User: What surface of the target does this antibody Fv cover? The target is large ribosomal subunit protein uL13c from Pyropia yezoensis.

Target: MNKTQSPSLNTNSHWYVIDAKNQTLGRISTHISNILRGKNKPSYTPYLDTGDYVIVINSAHVSVSGNKTNQKLYRRHSGQPGGLKVETFDQLQTRLPNRIIEKSVKGMLPKGPLGRKLFTKLKVYSGPIHPHVAQKPQEYIV

Starting binder: VH: QVQLQESGPGLVKPSQTLSLTCSFSGFSFTYKLQYLGWIRQPSGKGLEWLAHINRYDDKDYNPSLKSRLTISKDTSKNQVSLKITSVTAADTAVYFCAHATRLEPGINYWGQGTLVTVSS VL: DIQMTQSTSSLSASVGDRVTITCRASQSISKGLNWYQQKPGKAVKLLIYYTSNLQSGVPSRFSGSGSGTDYTLTISSLQQEDFATYFCQQDGTDLYTFGQGTKLEIK

Co-folded model of the target and the binder:
């Protein structure tokens, strides 16, 4: 059986910086997910990684709408007896601010190996700085 | 390439307003994550960040000095200005213009500084 | 406000020495820590950003480390041109604050 040579994938990945300060979680997560998946590119293919890298800064300052700061709940298990933990948005954002955006974006990605690969392209930072200078990232305005 | 040139009064009397101007060149001041700002250094002492501004007039001020500081820009002249009201001898320092971007950390372009002395 | 403390204001060393300069934040800054070099009559120079990343054109004898509140700059083999004042600066929040500086003097 002869192996068919497919056209080369476009492997040119861009890096973007998104500032989470004063952004609502749902809105920013949708933009992040679309960039990671490559949905805003003409080369978009749902089964291939054609997406870009996203750096999120100021994750500690992302917001949710209305009363969700005390009503949105996050659950985790500590691994000890009676170990289910429940936190509000405010509690989790204080303890692990990057986790908020990470969880929201992860929920918007495909399940399975492709989604896990796309998730590795997300780099979340609680403050205004990041170490990815060598990738020459571009700003993305939500 | 990037050039930042401070200009200031040299000498200011106590209680007056100190005005500083930074003229910049060698880059376009167009990005939201790009900031121009001011840092000062009193003689023999450390550096103190004062304020910064982006193209969209987003501003941040040092909280301990905020009531006395006003930062502004004139993009048609490629200038950023700082005013400090009610100066005292404690405001005597070398004042640096600085450029930074959230695309990379750190303040990687500094002017040479201009000395301002507050004296009767 | 986050306070940055460099506990040593002055340090004497000889060419070839290994030198370590420390910086402590009043609260965690999530590795958002930069190091600068200042010499008389010269522009301030960024050396290290985000704790441990070397700025372009900075010699490899400079290195940075740390996490949480405690950070260090290390010069592995001191050269004549390294005698200067060194500042740490946090930008792990929206505001910048600097340490008081550590002057490295020839001995």
């Amino acid at each position: 059986m002869n192996k068919t040579q497919s056209p080369s994938l476009n492997t040119n990945s861009h890096w973007y910086v998104i500032d989470a300060k004063n952004q609502t979680l749902g809105r920013i997560s949708t933009h992040i997910s679309n960039i990671l998946r490559g949905k805003n590119k003409p080369s978009y293919t749902p089964y291939l990684d054609t997406g870009d890298y996203v750096i999120v800064i100021n994750s500690a300052h992302v917001s949710v709408s209305g009363n969700k700061t005390n009503q949105k709940l996050y659950r985790r298990h500590s691994g000890q007896p009676g170990g289910l933990k429940v936190e509000t948005f405010d509690q989790l954002q204080t303890r692990l601010p990057n986790r908020i955006i990470e969880k929201s974006v992860k929920g918007m990605l495909p399940k399975g190996p492709l989604g896990r690969k796309l998730f590795t392209k997300l780099k979340v930072y609680s403050g205004p700085i990041h170490p990815h200078v060598a990738q020459k990232p571009q700003e993305y305005i939500v | 390439q990037v050039q930042l040139q401070e200009s200031g009064p040299g000498l200011v009397k106590p209680s007056q307003t100190l005005s500083l101007t930074c003229s910049f060149s060698g880059f376009s001041f167009t990005y939201k994550l790009q900031y121009l700002g001011w840092i000062r250094q009193p003689s023999g002492k450390g550096l103190e960040w004062l304020a910064h501004i982006n193209r969209y007039d987003d501003k941040d001020y040092n909280p301990s000095l905020k009531s006395r500081l006003t930062i502004s820009k004139d993009t048609s002249k490629n200038q950023v200005s700082l005013k400090i009201t009610s100066v005292t001898a404690a405001d005597t320092a070398v004042y640096f213009c600085a450029h930074a971007t959230r695309l990379e950390p750190g303040i990687n372009y500094w002017g040479q500084g201009t000395l301002v002395t507050v004296s009767s | 406000d986050i306070q940055m403390t460099q506990s040593t204001s002055s340090l004497s060393a000889s060419v070839g020495d290994r030198v370590t300069i420390t910086c402590r934040a009043s609260q965690s800054i999530s590795k958002g820590l930069n190091w600068y070099q200042q010499k008389p009559g010269k522009a301030v120079k960024l050396l290290i950003y985000y704790t441990s990343n070397l700025q372009s054109g900075v010699p490899s004898r400079f290195s940075g480390s740390g996490s949480g509140t405690d950070y260090t700059l290390t010069i592995s083999s001191l050269q004549q041109e390294d005698f200067a004042t060194y500042f740490c600066q946090q930008d792990g929040t929206d505001l910048y604050t600097f340490g008081q500086g550590t002057k490295l003097e020839i001995k």

Reply: It covers a patch of strands and loops with a little helix. Target V17 and I57 offer nonpolar surface, D19, K21 and E139 supply charges, and the stretch from P128 to V133 is largely nonpolar. All structures and binding outcomes here are computational estimates, and none has been measured. Binder residues carry VH or VL, numbered sequentially along each chain, and the template is the best design so far.

User: Were the binder to carry VH L33N, how would it fare against the start?

Reply: Likely worse. This CDR-H1 leucine rests against target V17, D19 and E139, and its backbone hydrogen-bonds to E139. With asparagine, the binder cannot be placed reliably. A polar amide is probably a poor partner for the target's valine.

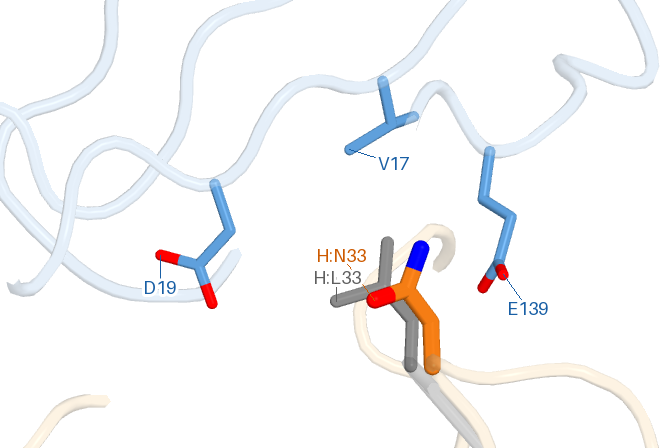
VH L33N is overlaid on the earlier pose, with the old side chain gray, the new one orange, and target V17, D19 and E139 blue. In every panel, a dashed line is a polar contact in that particular model; a bond that most other predictions lack is treated as absent in the text.

User: Does VL K31F retain, exceed or fall short of the template's binding?

Reply: It is predicted to exceed it by far, and becomes the template. The CDR-L1 lysine has no steady contact, whereas phenylalanine lies against target I129, H130 and P131. In this setting, covering that surface apparently outweighs losses in CDR-H3: the backbone hydrogen bond from VH L103 to target H130, and the contacts of VH E104 with target V133 and VH P105 with target I129.

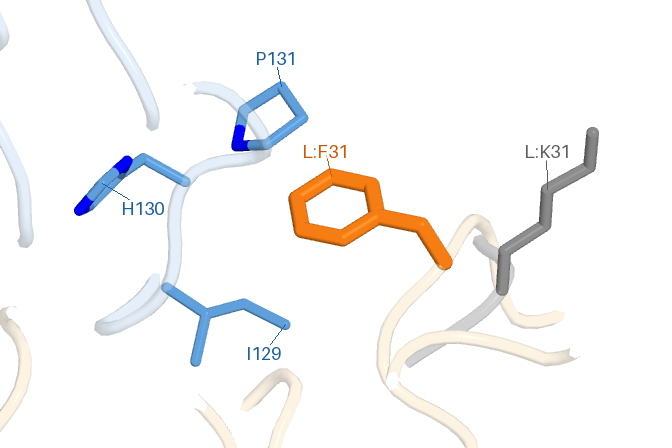
VL K31F is shown in an overlay with target I129, H130 and P131.

User: VL D91R: keep or toss, binding-wise?

Reply: Toss; predicted binding worsens sharply. The CDR-L3 aspartate only grazes target P128 and I129, and the arginine variant has no dependable placement. A longer side chain of opposite charge may disturb the loop, though such faint contacts do not establish the cause.

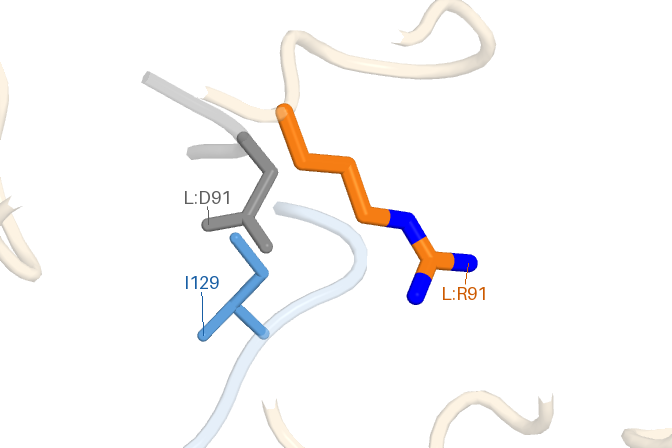
VL D91R is shown with target I129.

User: Predict the effect of VL G32N on complex formation.

Reply: It is predicted to be strongly disfavoured. The CDR-L1 glycine brushes target I129, and asparagine leaves the binding arrangement uncertain. There may be little room for a side chain next to VL F31.

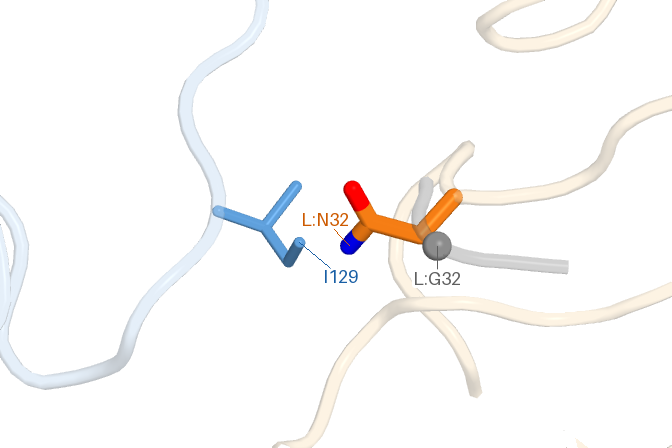
VL G32N is shown with target I129.

User: Would VH Y31K+K32D count as affinity-maturing?

Reply: No, it greatly erodes predicted affinity. In CDR-H1, VH Y31 leans on target E139, while VH K32 contacts target D19, hydrogen-bonds to the backbone of target K21, and bonds to E139 through its own backbone. The variant cannot be positioned with confidence. Aspartate near acidic D19 could be repelled, but this trial cannot apportion blame between the mutations.

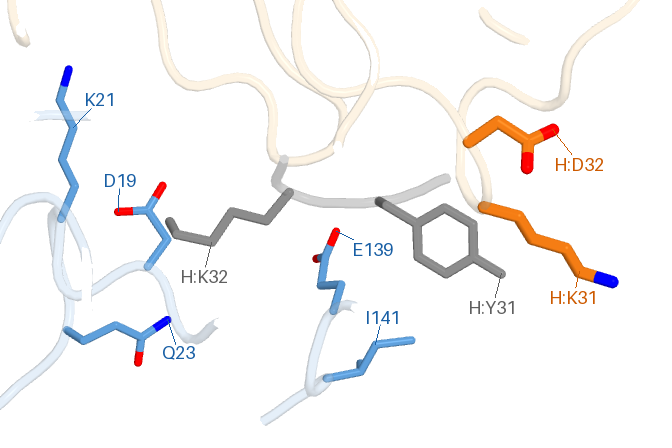
VH Y31K+K32D is overlaid on the earlier pose with target D19, K21, Q23, E139 and I141.

User: How would a binder carrying VH R102V fare against the template?

Reply: Likely far worse. The CDR-H3 arginine lies along target I57 and P128, with a backbone hydrogen bond to target H130. Valine yields no trustworthy complex, perhaps because a short, branched side chain cannot span that surface.

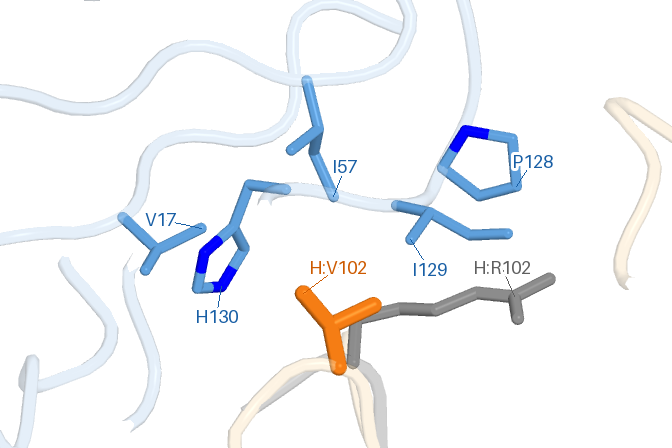
VH R102V is shown with target V17, I57, P128, I129 and H130.

User: Determine whether VH P105G retains, exceeds or falls short of the template's binding.

Reply: It exceeds it in the predictions, and joins VL K31F in the template. The CDR-H3 proline sits against target V133. Glycine only skims that valine, while framework residue VL Y49 gains contact with it. Removing the rigid ring may let the loop and its neighbours settle more comfortably.

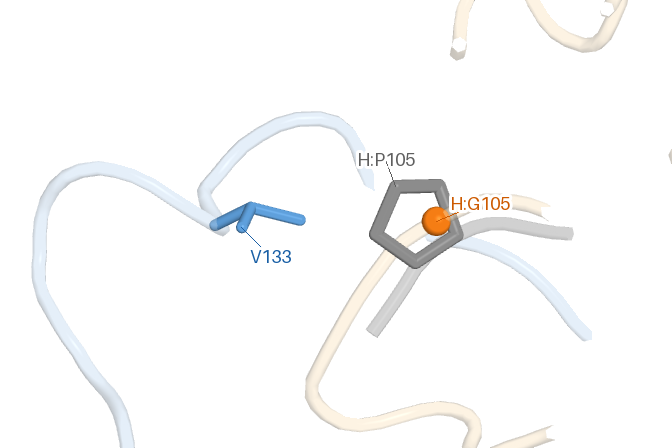
VH P105G is shown with target V133.

User: Keep or toss VH R102N?

Reply: Toss; binding is expected to be far weaker. Arginine now contacts target I57, P128 and I129 and keeps its backbone bond to H130, while asparagine gives no reliable arrangement. Since both a nonpolar and a polar shorter residue fare poorly, reach or positive charge probably matters.

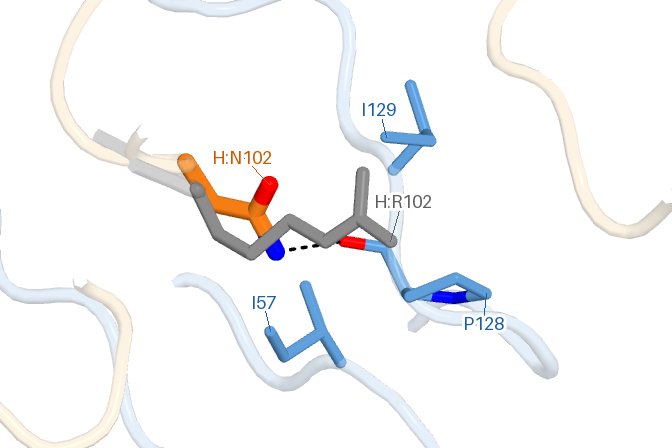
VH R102N is shown with target I57, P128 and I129.

User: What does VH Y35H + VL G92I do to complex formation?

Reply: It is predicted to disfavour it heavily. VH Y35 in CDR-H1 just reaches target D19, and VL G92 in CDR-L3 brushes target G127, P128 and I129. The variant's placement is uncertain. Isoleucine might crowd that target loop, or histidine might unsettle CDR-H1, but their effects cannot be separated.

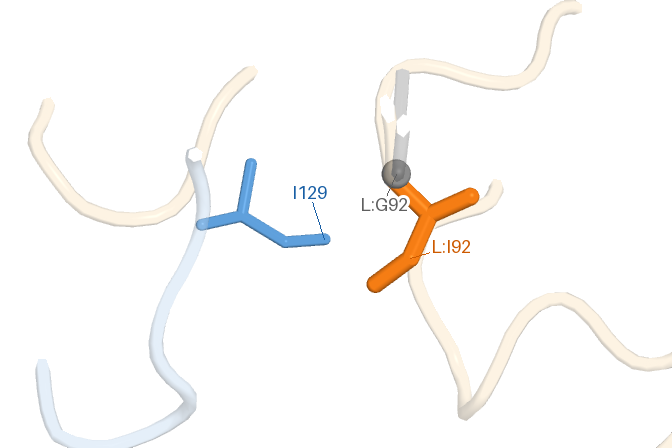
VL G92I is overlaid on the earlier pose with target I129.

User: Would VH Y31L + VL F31K be an affinity-maturing change?

Reply: Yes, predicted affinity improves, and both mutations enter the template. VH L31 keeps the tyrosine's contact with target E139 and adds nonpolar target I141, a natural partner for leucine. The restored VL K31 merely grazes target I129, giving up the phenylalanine's hold on I129, H130 and P131.

Elsewhere, VH K32 gains a salt bridge to target D19 and a hydrogen bond to the backbone of target K21, and VH L33 reaches target I57. VH R102 loses target I57 and its backbone bond to H130, and VL Y49 leaves target V133. The grip seems to shift toward CDR-H1, though neither mutation alone can take the credit.

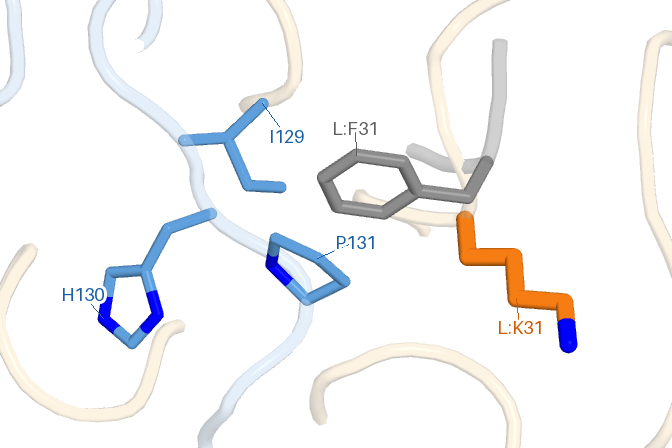
VL F31K is shown with target I129, H130 and P131.

User: Were the binder to carry VL G92L, how would it compare with that template?

Reply: Likely worse. Glycine lightly meets target P128 and I129, and leucine meets target S126, G127 and P128 just as lightly. VH R102 regains target I57 and its H130 bond, and VH E104 reaches target V133. However, VH L31 loses target I141, and VH K32 loses its contact and salt bridge with target D19. The added bulk may tilt the binder away from its CDR-H1 contacts.

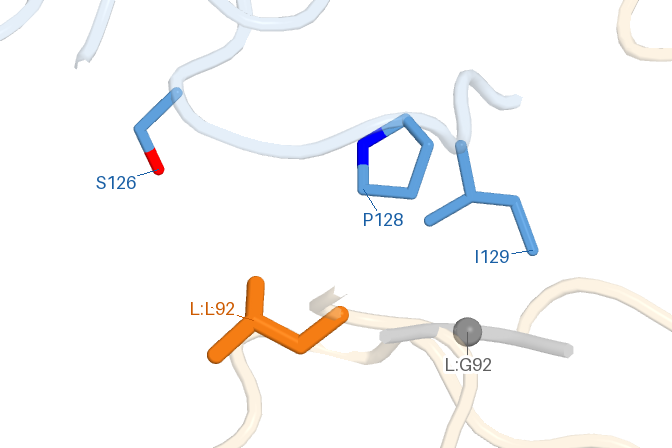
VL G92L is shown with target S126, P128 and I129.

User: Does VH K32A retain, exceed or fall short of the template's binding?

Reply: It is predicted to fall far short. Lysine lies against target D19, forms a salt bridge with it and hydrogen-bonds to the backbone of target K21, while its own backbone bonds to target E139. Alanine leaves no convincing complex, probably because it offers neither the length nor the charge.

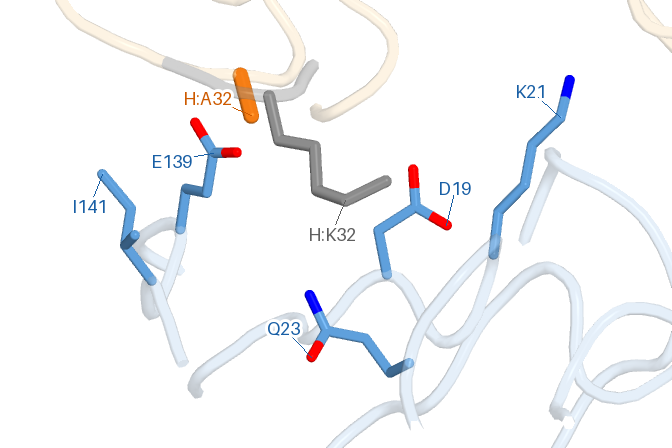
VH K32A is shown with target D19, K21, Q23, E139 and I141.

User: VH Y35W: keep or toss?

Reply: Toss; modelled binding drops steeply. Tyrosine makes glancing contact with target D19, and tryptophan has no steady partner. VL Y50 gains target P131, but in CDR-H2, VH D60 loses its salt bridge to target K21 and VH D58 its hydrogen bond to target N22. VH D58 also escapes the like charge of target D19, apparently without making up the loss. The larger ring may displace CDR-H2.

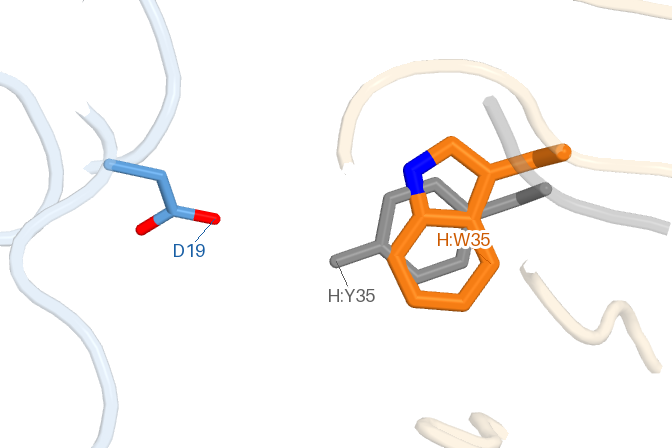
VH Y35W is shown with target D19.

User: Predict the effect of VH L33R+R102H on complex formation.

Reply: It is predicted to be strongly disfavoured. VH L33 nestles among target V17, D19, I57 and E139, with a backbone bond to E139, and VH R102 rests on target P128. The variant has no reliable placement. Burying a charge against V17 and I57 could be costly, as could shortening VH R102, but this trial isolates neither.

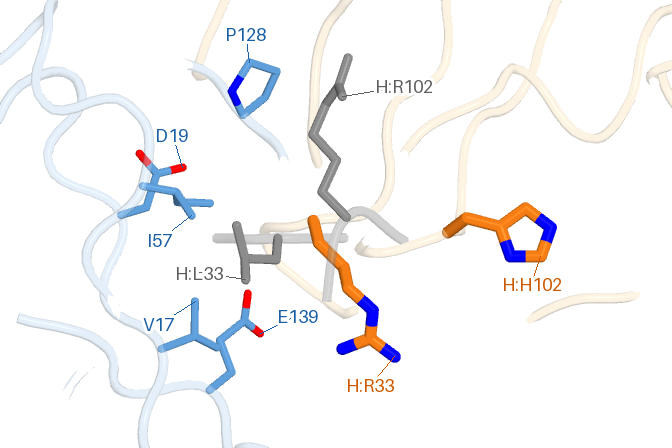
VH L33R+R102H is shown with target V17, D19, I57, P128 and E139.

User: Would VH K32R mature affinity?

Reply: No, predicted affinity stays about flat, so the template keeps lysine. Arginine preserves the contact with target D19 and the backbone bond to target E139, but lacks the salt bridge and the bond to target K21. VH D58 loses both its bond to target N22 and its unfavourable closeness to D19. A long, positive side chain may matter more here than any particular bond.

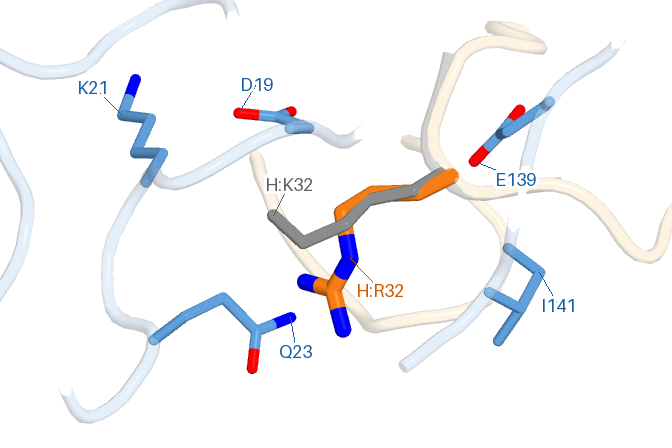
VH K32R is shown with target D19, K21, Q23, E139 and I141.

User: Which design ranks highest overall?

Reply: The one carrying VH Y31L+P105G, with VL back at its starting sequence. It is predicted to bind far better than the start, and its interface is modelled with confidence.

Final binder: VH: QVQLQESGPGLVKPSQTLSLTCSFSGFSFTLKLQYLGWIRQPSGKGLEWLAHINRYDDKDYNPSLKSRLTISKDTSKNQVSLKITSVTAADTAVYFCAHATRLEGGINYWGQGTLVTVSS VL: DIQMTQSTSSLSASVGDRVTITCRASQSISKGLNWYQQKPGKAVKLLIYYTSNLQSGVPSRFSGSGSGTDYTLTISSLQQEDFATYFCQQDGTDLYTFGQGTKLEIK

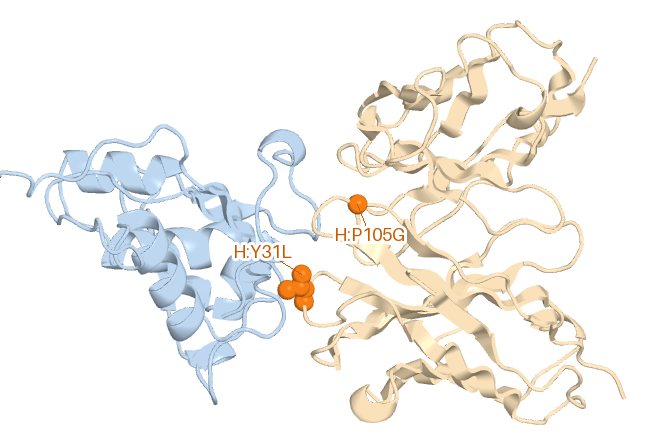
The whole final complex shows the target in pale blue, the binder in pale orange and the changed positions, VH Y31L+P105G, as orange spheres.

User: What does this target want from a binder?

Reply: The predictions favour an interface built around CDR-H1. That means a long, positive side chain at VH 32 beside target D19, leucine at VH 33 against target V17 and I57, and backbone hydrogen bonds from both to target E139. Leucine at VH 31 appears to suit target I141, although it is never tested alone.

In CDR-H2, VH Y56 also covers target I141, while VH D58 and D60 pair with target N22 and K21, respectively. In CDR-H3, the predictions favour arginine at VH 102 by target P128 and glycine over proline at VH 105, with VH L103 against target V17 and P137. VL Y50 covers target I129 and V133. Phenylalanine at VL 31 helps the starting design, but the best one does without it.

They disfavour asparagine at VH 33, short side chains at VH 32 and 102, tryptophan at VH 35, arginine at VL 91, and added bulk at VL G32 and G92. Even a residue that hardly meets this target may have little room to grow.